Reading the interface between a nanobody and a Streptomyces N-acetyltransferase

The surface this nanobody covers runs from a helical stretch of the target, a Streptomyces N-acetyltransferase, across several strands and loops, mixing acidic side chains with nonpolar ones. All structures and binding effects here come from computation, and none from measurement.

Target sequence: MPELQRLRPDHAPALLAFERENRAYFAASVPDRGDDYFTHFDALHAERLAEQAEGVCHFHLLVDPEGEILGRFNLVDVEDGAADLGFRMAEKATKRGLATTAVRRLCTLAATEYGLTALHASAALDNTASRTVLTRTGFAPTGEEVWLSDRPGLRYVLDIARRS

Starting nanobody: QVQLQESGGGLVQAGGSLRLSCAASGRSISDYAMGWFRQAPGKEREFVAAVGGKIPLTYYADSVKGRFTISRDNAKNTVFLQMNSLKPEDTAVYYCAGARRYSLYFPVGGKGYWGKGTQVTVSS

The two are predicted to dock like this:
Amino acid sequence: MPELQRLRPDHAPALLAFERENRAYFAASVPDRGDDYFTHFDALHAERLAEQAEGVCHFHLLVDPEGEILGRFNLVDVEDGAADLGFRMAEKATKRGLATTAVRRLCTLAATEYGLTALHASAALDNTASRTVLTRTGFAPTGEEVWLSDRPGLRYVLDIARRS
Amino acid sequence: QVQLQESGGGLVQAGGSLRLSCAASGRSISDYAMGWFRQAPGKEREFVAAVGGKIPLTYYADSVKGRFTISRDNAKNTVFLQMNSLKPEDTAVYYCAGARRYSLYFPVGGKGYWGKGTQVTVSS
Repeated sequence: MPELQRLRPDHAPALLAFERENRAYFAASVPDRGDDYFTHFDALHAERLAEQAEGVCHFHLLVDPEGEILGRFNLVDVEDGAADLGFRMAEKATKRGLATTAVRRLCTLAATEYGLTALHASAALDNTASRTVLTRTGFAPTGEEVWLSDRPGLRYVLDIARRS
Repeated sequence: QVQLQESGGGLVQAGGSLRLSCAASGRSISDYAMGWFRQAPGKEREFVAAVGGKIPLTYYADSVKGRFTISRDNAKNTVFLQMNSLKPEDTAVYYCAGARRYSLYFPVGGKGYWGKGTQVTVSS
């Protein structure tokens, strides 16, 4: 069973490999991070660890028993008992129900370990896979339309207060 | 509350350049992603460029890539759009927008996250 692990310093090599291997796949759904992201990866990783230590974000990786990273599952912009959920899966790990399971586990962690009462998310209109995961895990559209950089999307919300 | 004010628009000949500024007040923008959008007459508002907050990665619409450069000066609480090799198709009202801290999500509708816009007109 893949494990949802909180971000650590020693994740850096595997996470860099994950992002490199899936770069083209991810660019279909969100703008490409660009070469500068990969050039500065170690500094970016250190910055995320610092932000996690401050409690303004909670970053997680879905890791298989062999140590391969299957996906990223993050809570960002922690404020007033709420956070924004973002996630992405390795292409090879899609269509196995893993994202849905990981998001459910993260919602439980958010309520029980991080003390949150609500989660928000945004998904592009054309990102059917992410919207399906959000729906299956209980997120509901708020009706708010958004721009996700270069494309339109919808905002979603999930009340998690009852999980604590 | 952040308030955004664009400036630097105007009339310019095709092939020319303009630099737009977006001054923010009420809150530091240093940790926020910022972007530029534009709306031509009779068309929907469209994405032009964005720059990340703490890590200033940049993103561009294909139509402007290589011609436009977004930048920020956090000490001046200001975002810039350098527009080179302008074409008549770039004629639009240009809007500055703020996104939440770690996401590039920009709310549709002008409540609190959008400037009032600055007109750019590129003559042939």

Numbering is sequential along each chain rather than by an antibody scheme. Every change is made in the binder, and each trial is compared with its parent, the best design up to that point.

1. Problem: Can F106Y, in CDR3, be regarded as beneficial for engaging the target? Solution: No, it is predicted to be detrimental. F106 rests against target W147 and forms a backbone-to-backbone hydrogen bond with it. With tyrosine, the binder cannot be placed reliably, suggesting that the added hydroxyl is poorly accommodated. F106 stays.

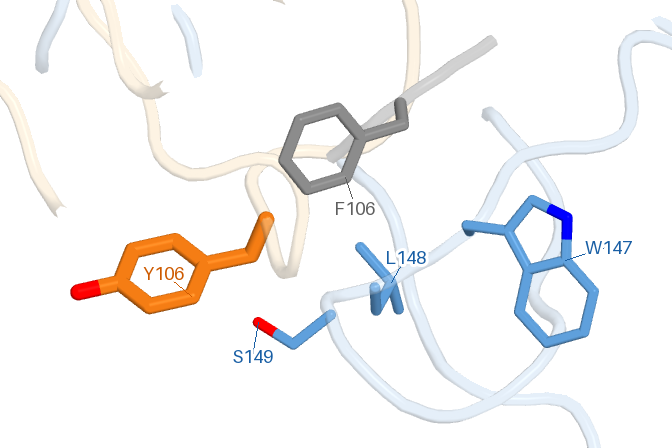
F106Y near target W147, L148 and S149, with the old side chain gray, the new one orange and target residues blue. The close-ups each come from a single predicted structure, whose polar contacts are dashed; some don't hold up in repeat predictions, and the text doesn't count them.

2. Problem: Would A33S, in CDR1, leave the binder binding any differently from the parent? Solution: Yes, more strongly, by prediction. Neither alanine nor serine touches the target consistently, and binder F106 loses its packing against target W147, so the contacts do not explain the gain. A33S is carried forward.

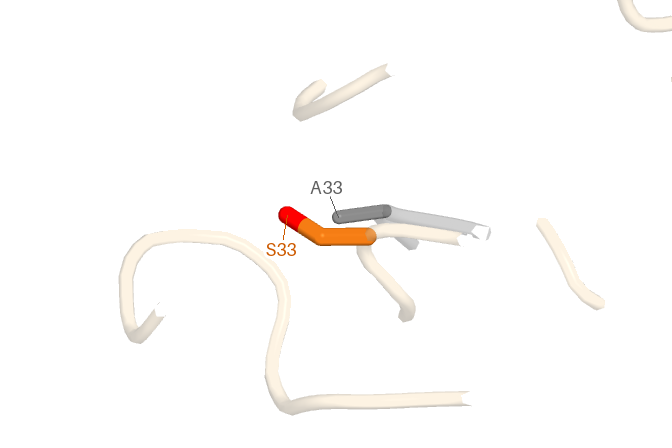
A33S, with no target residue close enough to draw.

3. Problem: Does K111R, in CDR3, help, hurt or make no difference? Solution: It is predicted to help greatly. Neither side chain holds a contact here, so the effect may be indirect. Binder R45 gains packing with target W147, and binder K54 forms salt bridges with target E47 and E51, while binder I55, L57 and L104 each lose a contact. K111R is kept.

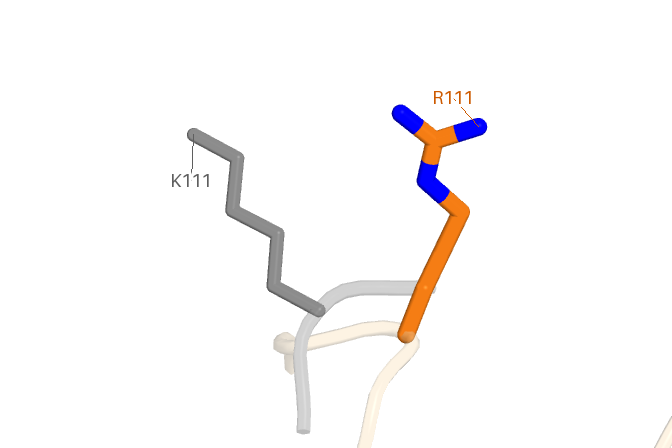
K111R, with no target residue within drawing range.

4. Problem: Is the CDR2 variant P56G better, worse or the same as the parent? Solution: Much worse in predicted binding. Proline lies against L44 on the target's helical stretch, whereas glycine finds no lasting partner. The binder moves, and its K54 loses both salt bridges. Proline probably serves to stiffen the loop, and it stays.

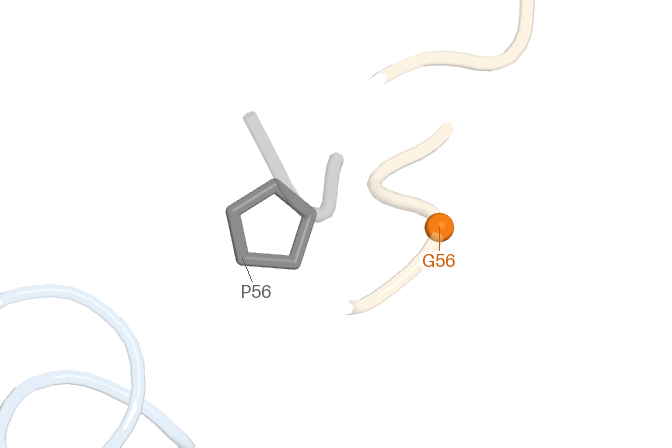
P56G, with no target residue near enough to show.

5. Problem: What is the expected binding outcome of G52I, in CDR2? Solution: Probably improved binding. Neither residue engages the target, but isoleucine may reshape the loop. Binder I55 now meets target H40 and A43, and binder R27 pairs with target E79. The gain comes despite losing K54's salt bridges and P56's packing. G52I joins the parent.

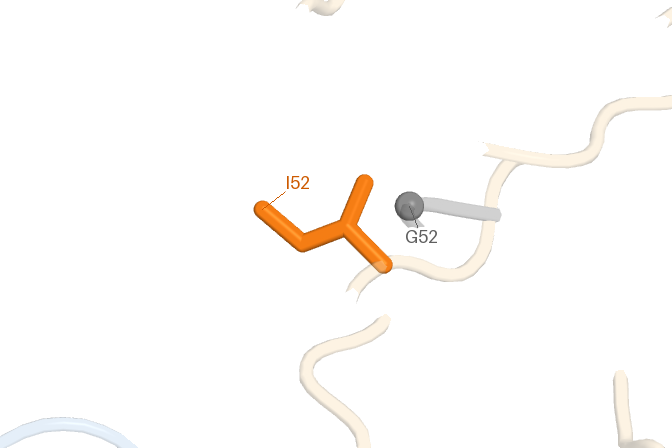
G52I, with no target residue close enough to appear.

6. Problem: Can L104P with V108I, both in CDR3, be considered beneficial? Solution: No, the pair is predicted to be highly detrimental. L104 sits against target P31, which proline only grazes. I108 keeps nonpolar contacts but lacks valine's backbone hydrogen bond to target E145. The binder is displaced, and its R100 loses the salt bridge to target D84. Neither change can be blamed alone, and both are dropped.

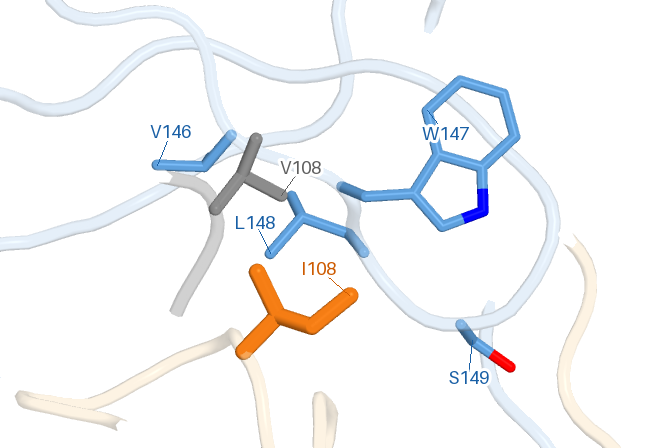
V108I beside target V146, W147, L148 and S149.

7. Problem: Would Y59S, in CDR2, alter how the binder binds? Solution: Yes, it is expected to bind far more weakly. Tyrosine covers target loop residues P31 and R33, whereas serine makes a hydrogen bond to target S149 instead. One small polar contact apparently cannot replace a broad ring, and binder R27, R45 and I55 also lose contacts. Y59 stays.

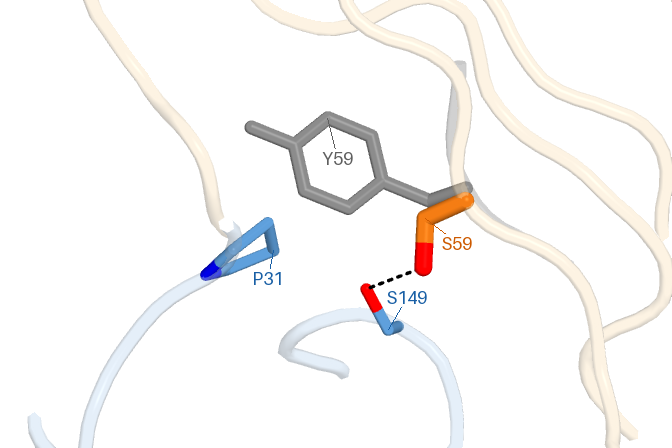
Y59S with target P31 and S149.

8. Problem: How does L104W rate: helpful, harmful or neutral? Solution: Very harmful to predicted binding. Tryptophan touches target P31 just as leucine does, but binder R100 and R101 lose packing with target D84 and D77, and R27 loses its salt bridge. The larger ring may disturb the rest of CDR3. Leucine is retained.

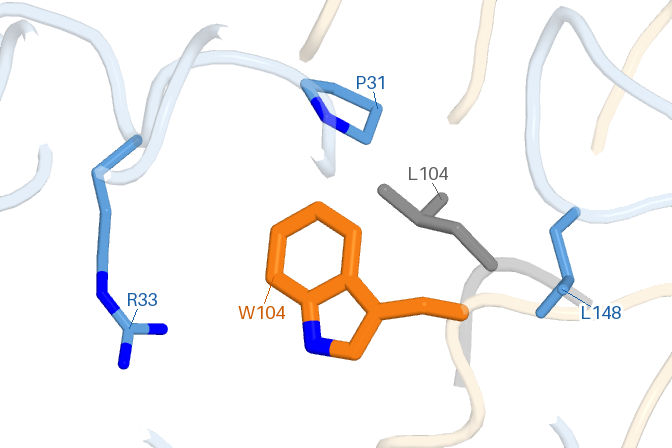
L104W among target P31, R33 and L148.

9. Problem: Is Y105G, in CDR3, better than the parent, worse or the same? Solution: Far worse, as modelled. Tyrosine fits against target strand residues S122, A123, V146 and L148, while glycine only skims V146 through L148. Binder R101 also loses its salt bridge to target D77. This patch seems to need a large side chain, so Y105 stays.

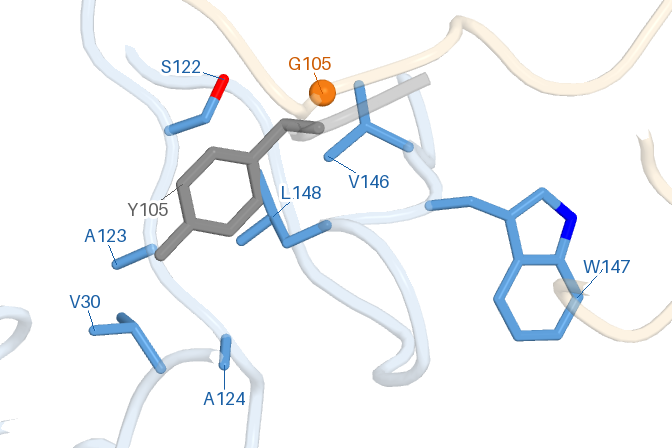
Y105G near target S122, A123, V146 and L148.

10. Problem: What outcome is expected for F106Y in the current parent? Solution: Probably much diminished binding. The backbone hydrogen bond from F106 to target W147 disappears, the binder settles differently, and tyrosine merely brushes target V30. As in trial 1, the hydroxyl appears incompatible with seating this loop on the strand. The change is discarded.

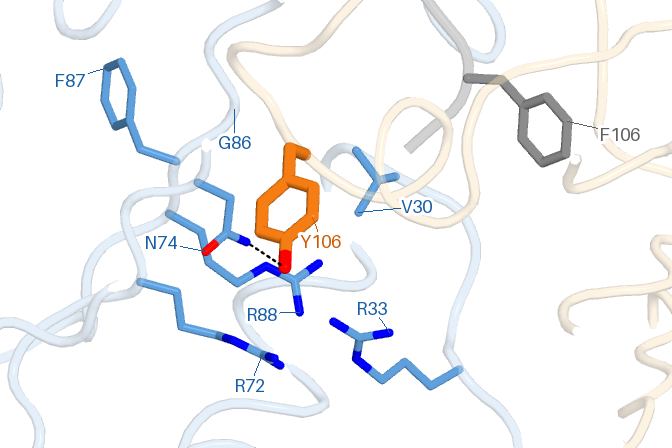
F106Y with target residues including V30, R33, F87 and R88.

11. Problem: Can I52V in CDR2, together with L104P, be regarded as beneficial? Solution: No, the computed effect is strongly detrimental. Position 52 stays clear of the target either way, while P104 meets target R33 instead of P31. The binder changes position, and its Y59 and R100 lose contacts. Proline is suspect because trial 6 shares it, but neither trial isolates it. Both changes are dropped.

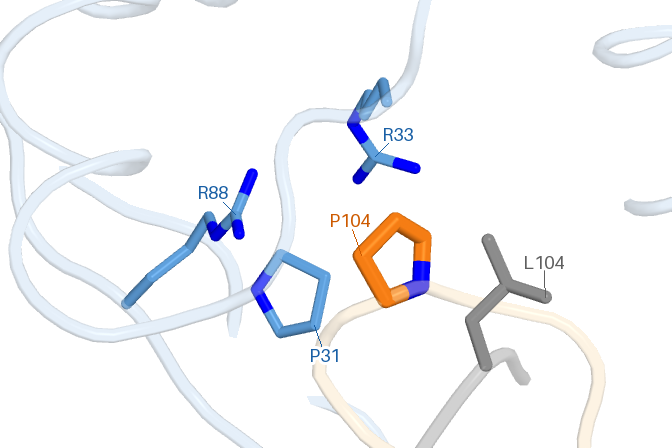
L104P near target P31, R33 and R88.

12. Problem: Would L104G make any difference to binding? Solution: Yes, predicted binding is much weaker. Glycine gives up target P31 and makes only glancing contact with W147 through S149, and binder R27, R45 and R100 lose contacts too. Taken with the tryptophan and proline variants, this suggests that leucine's moderate size and shape suit the position. It stays.

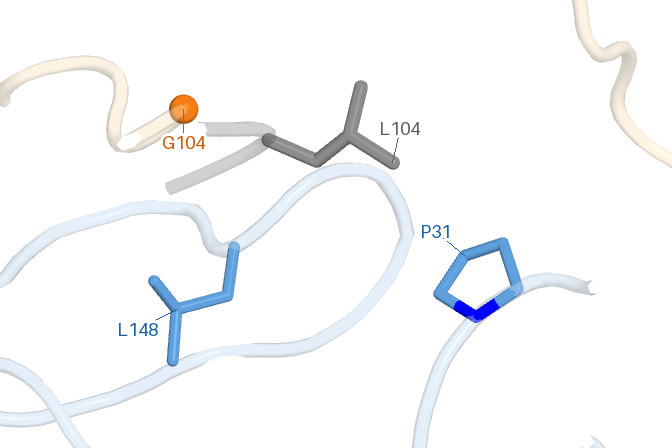
L104G with target P31 and L148.

13. Problem: Does K54N in CDR2, with Y102D in CDR3, help, hurt or leave things unchanged? Solution: It hurts predicted binding badly. K54 contacts target E47, and Y102 hydrogen-bonds to and leans against target R48 and E51. The variant has no dependable placement. Removing a positive charge and adding a negative one beside these glutamates may cause repulsion, though the two effects cannot be separated. Neither change is kept.

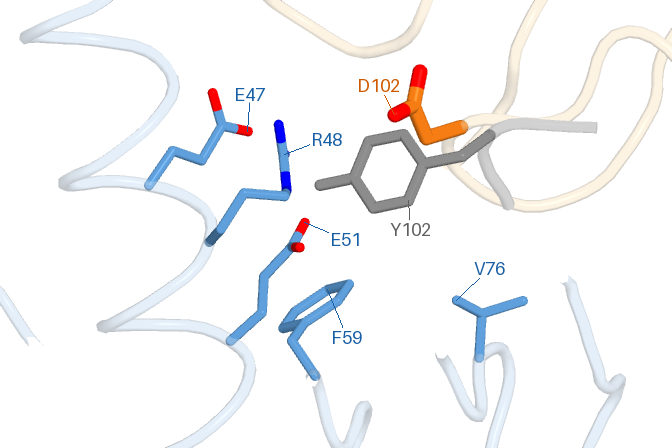
Y102D near target E47, R48, E51, F59 and V76.

14. Problem: Is the F106M variant better, worse or the same? Solution: It is predicted to be far worse. Methionine hardly reaches target W147, and the backbone hydrogen bond is gone. The binder slips, and its R100 loses contacts with target D77 and D84. Since tyrosine also fares poorly, a rigid, wholly nonpolar ring may be what positions this backbone. F106 remains.

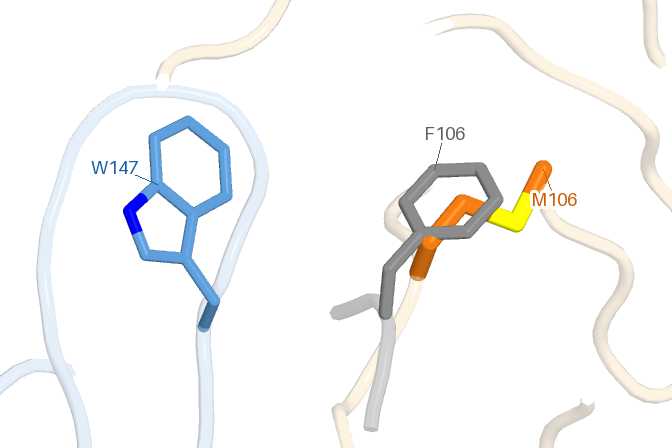
F106M beside target W147.

15. Problem: What is the expected outcome of G53L in CDR2 with Y102Q? Solution: Probably improved binding. G53 only brushes target E47, whereas leucine lies against R48. Glutamine gives up tyrosine's contacts with R48, keeps a hydrogen bond to target E51 and touches V76. Binder I55 gains contacts with target E47, although binder R101 loses its salt bridge to E51. Leucine may take over covering R48, but the credit belongs to the pair, and both are carried forward.

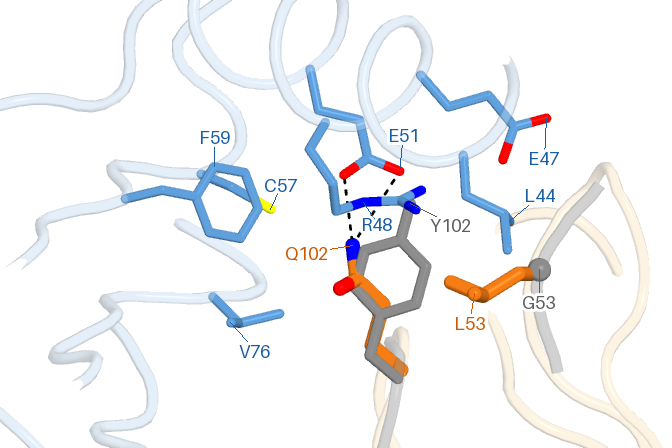
Y102Q and G53L among target residues including E47, R48, E51 and V76.

16. Problem: Can K54D with the CDR3 change R100K be counted as beneficial? Solution: No, predicted binding suffers severely. K54 lightly touches target E47, and aspartate, which E47 may repel, holds no contact. R100 forms salt bridges with target D77 and D84 and hydrogen-bonds to the D77 backbone. Of these bonds, lysine keeps only the D84 bridge, perhaps because it lacks arginine's broad charged head. Either change could be responsible, and both are dropped.

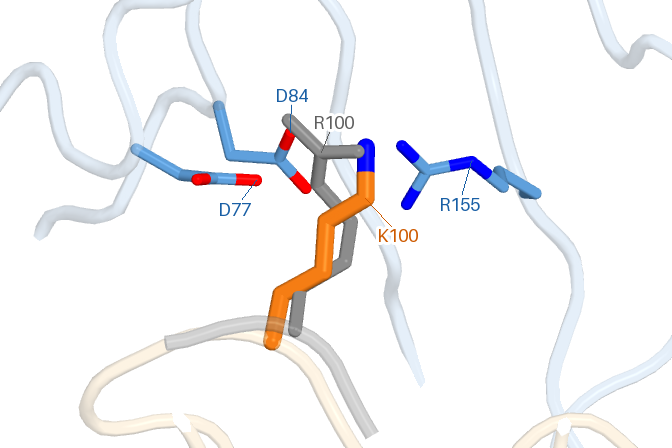
R100K with target D77, D84 and R155.

The best design is the variant from trial 15, carrying A33S, G52I, G53L, Y102Q and K111R. Its predicted binding is far better than that of the start, and its interface is modelled with confidence.

Final nanobody: QVQLQESGGGLVQAGGSLRLSCAASGRSISDYSMGWFRQAPGKEREFVAAVILKIPLTYYADSVKGRFTISRDNAKNTVFLQMNSLKPEDTAVYYCAGARRQSLYFPVGGRGYWGKGTQVTVSS

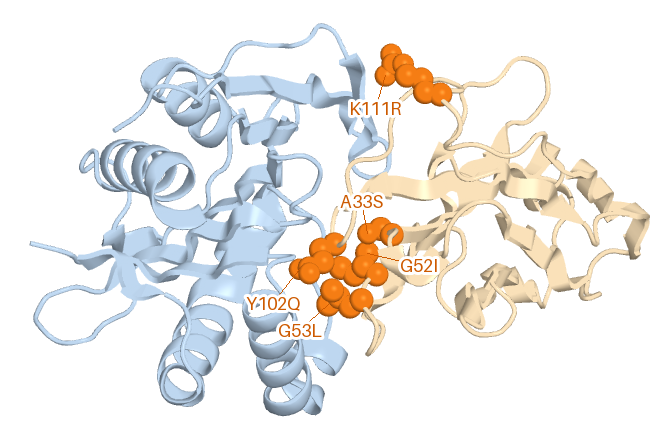
The final complex, with the target pale blue, the binder pale orange and the side chains that differ from the start as orange spheres.

The predictions favor a CDR3 that lies along the target's E145 to W147 strand. Binder F106 and V108 supply backbone hydrogen bonds, Y105 covers the neighboring patch with its ring, and framework F37, R45 and W114 gather around target W147. The target's P31 loop suits a medium nonpolar side chain at binder 104 and an aromatic one at 59.

Acidic target residues are met by binder arginines: R100 and R101 at D77, R100 also at D84, R27 at E79 and R111 at E144. Along the helical stretch, the favored design offers nonpolar L53, I55 and L57 and a neutral hydrogen-bonding Q102, with S33, I52 and P56 probably helping through loop shape.

The predictions argue against shrinking binder 59 or 105, putting glycine at 56, or replacing L104 or F106. On the weaker evidence of paired changes, they also disfavor lysine at 100 and acidic side chains at 54 or 102, near target E47 and E51.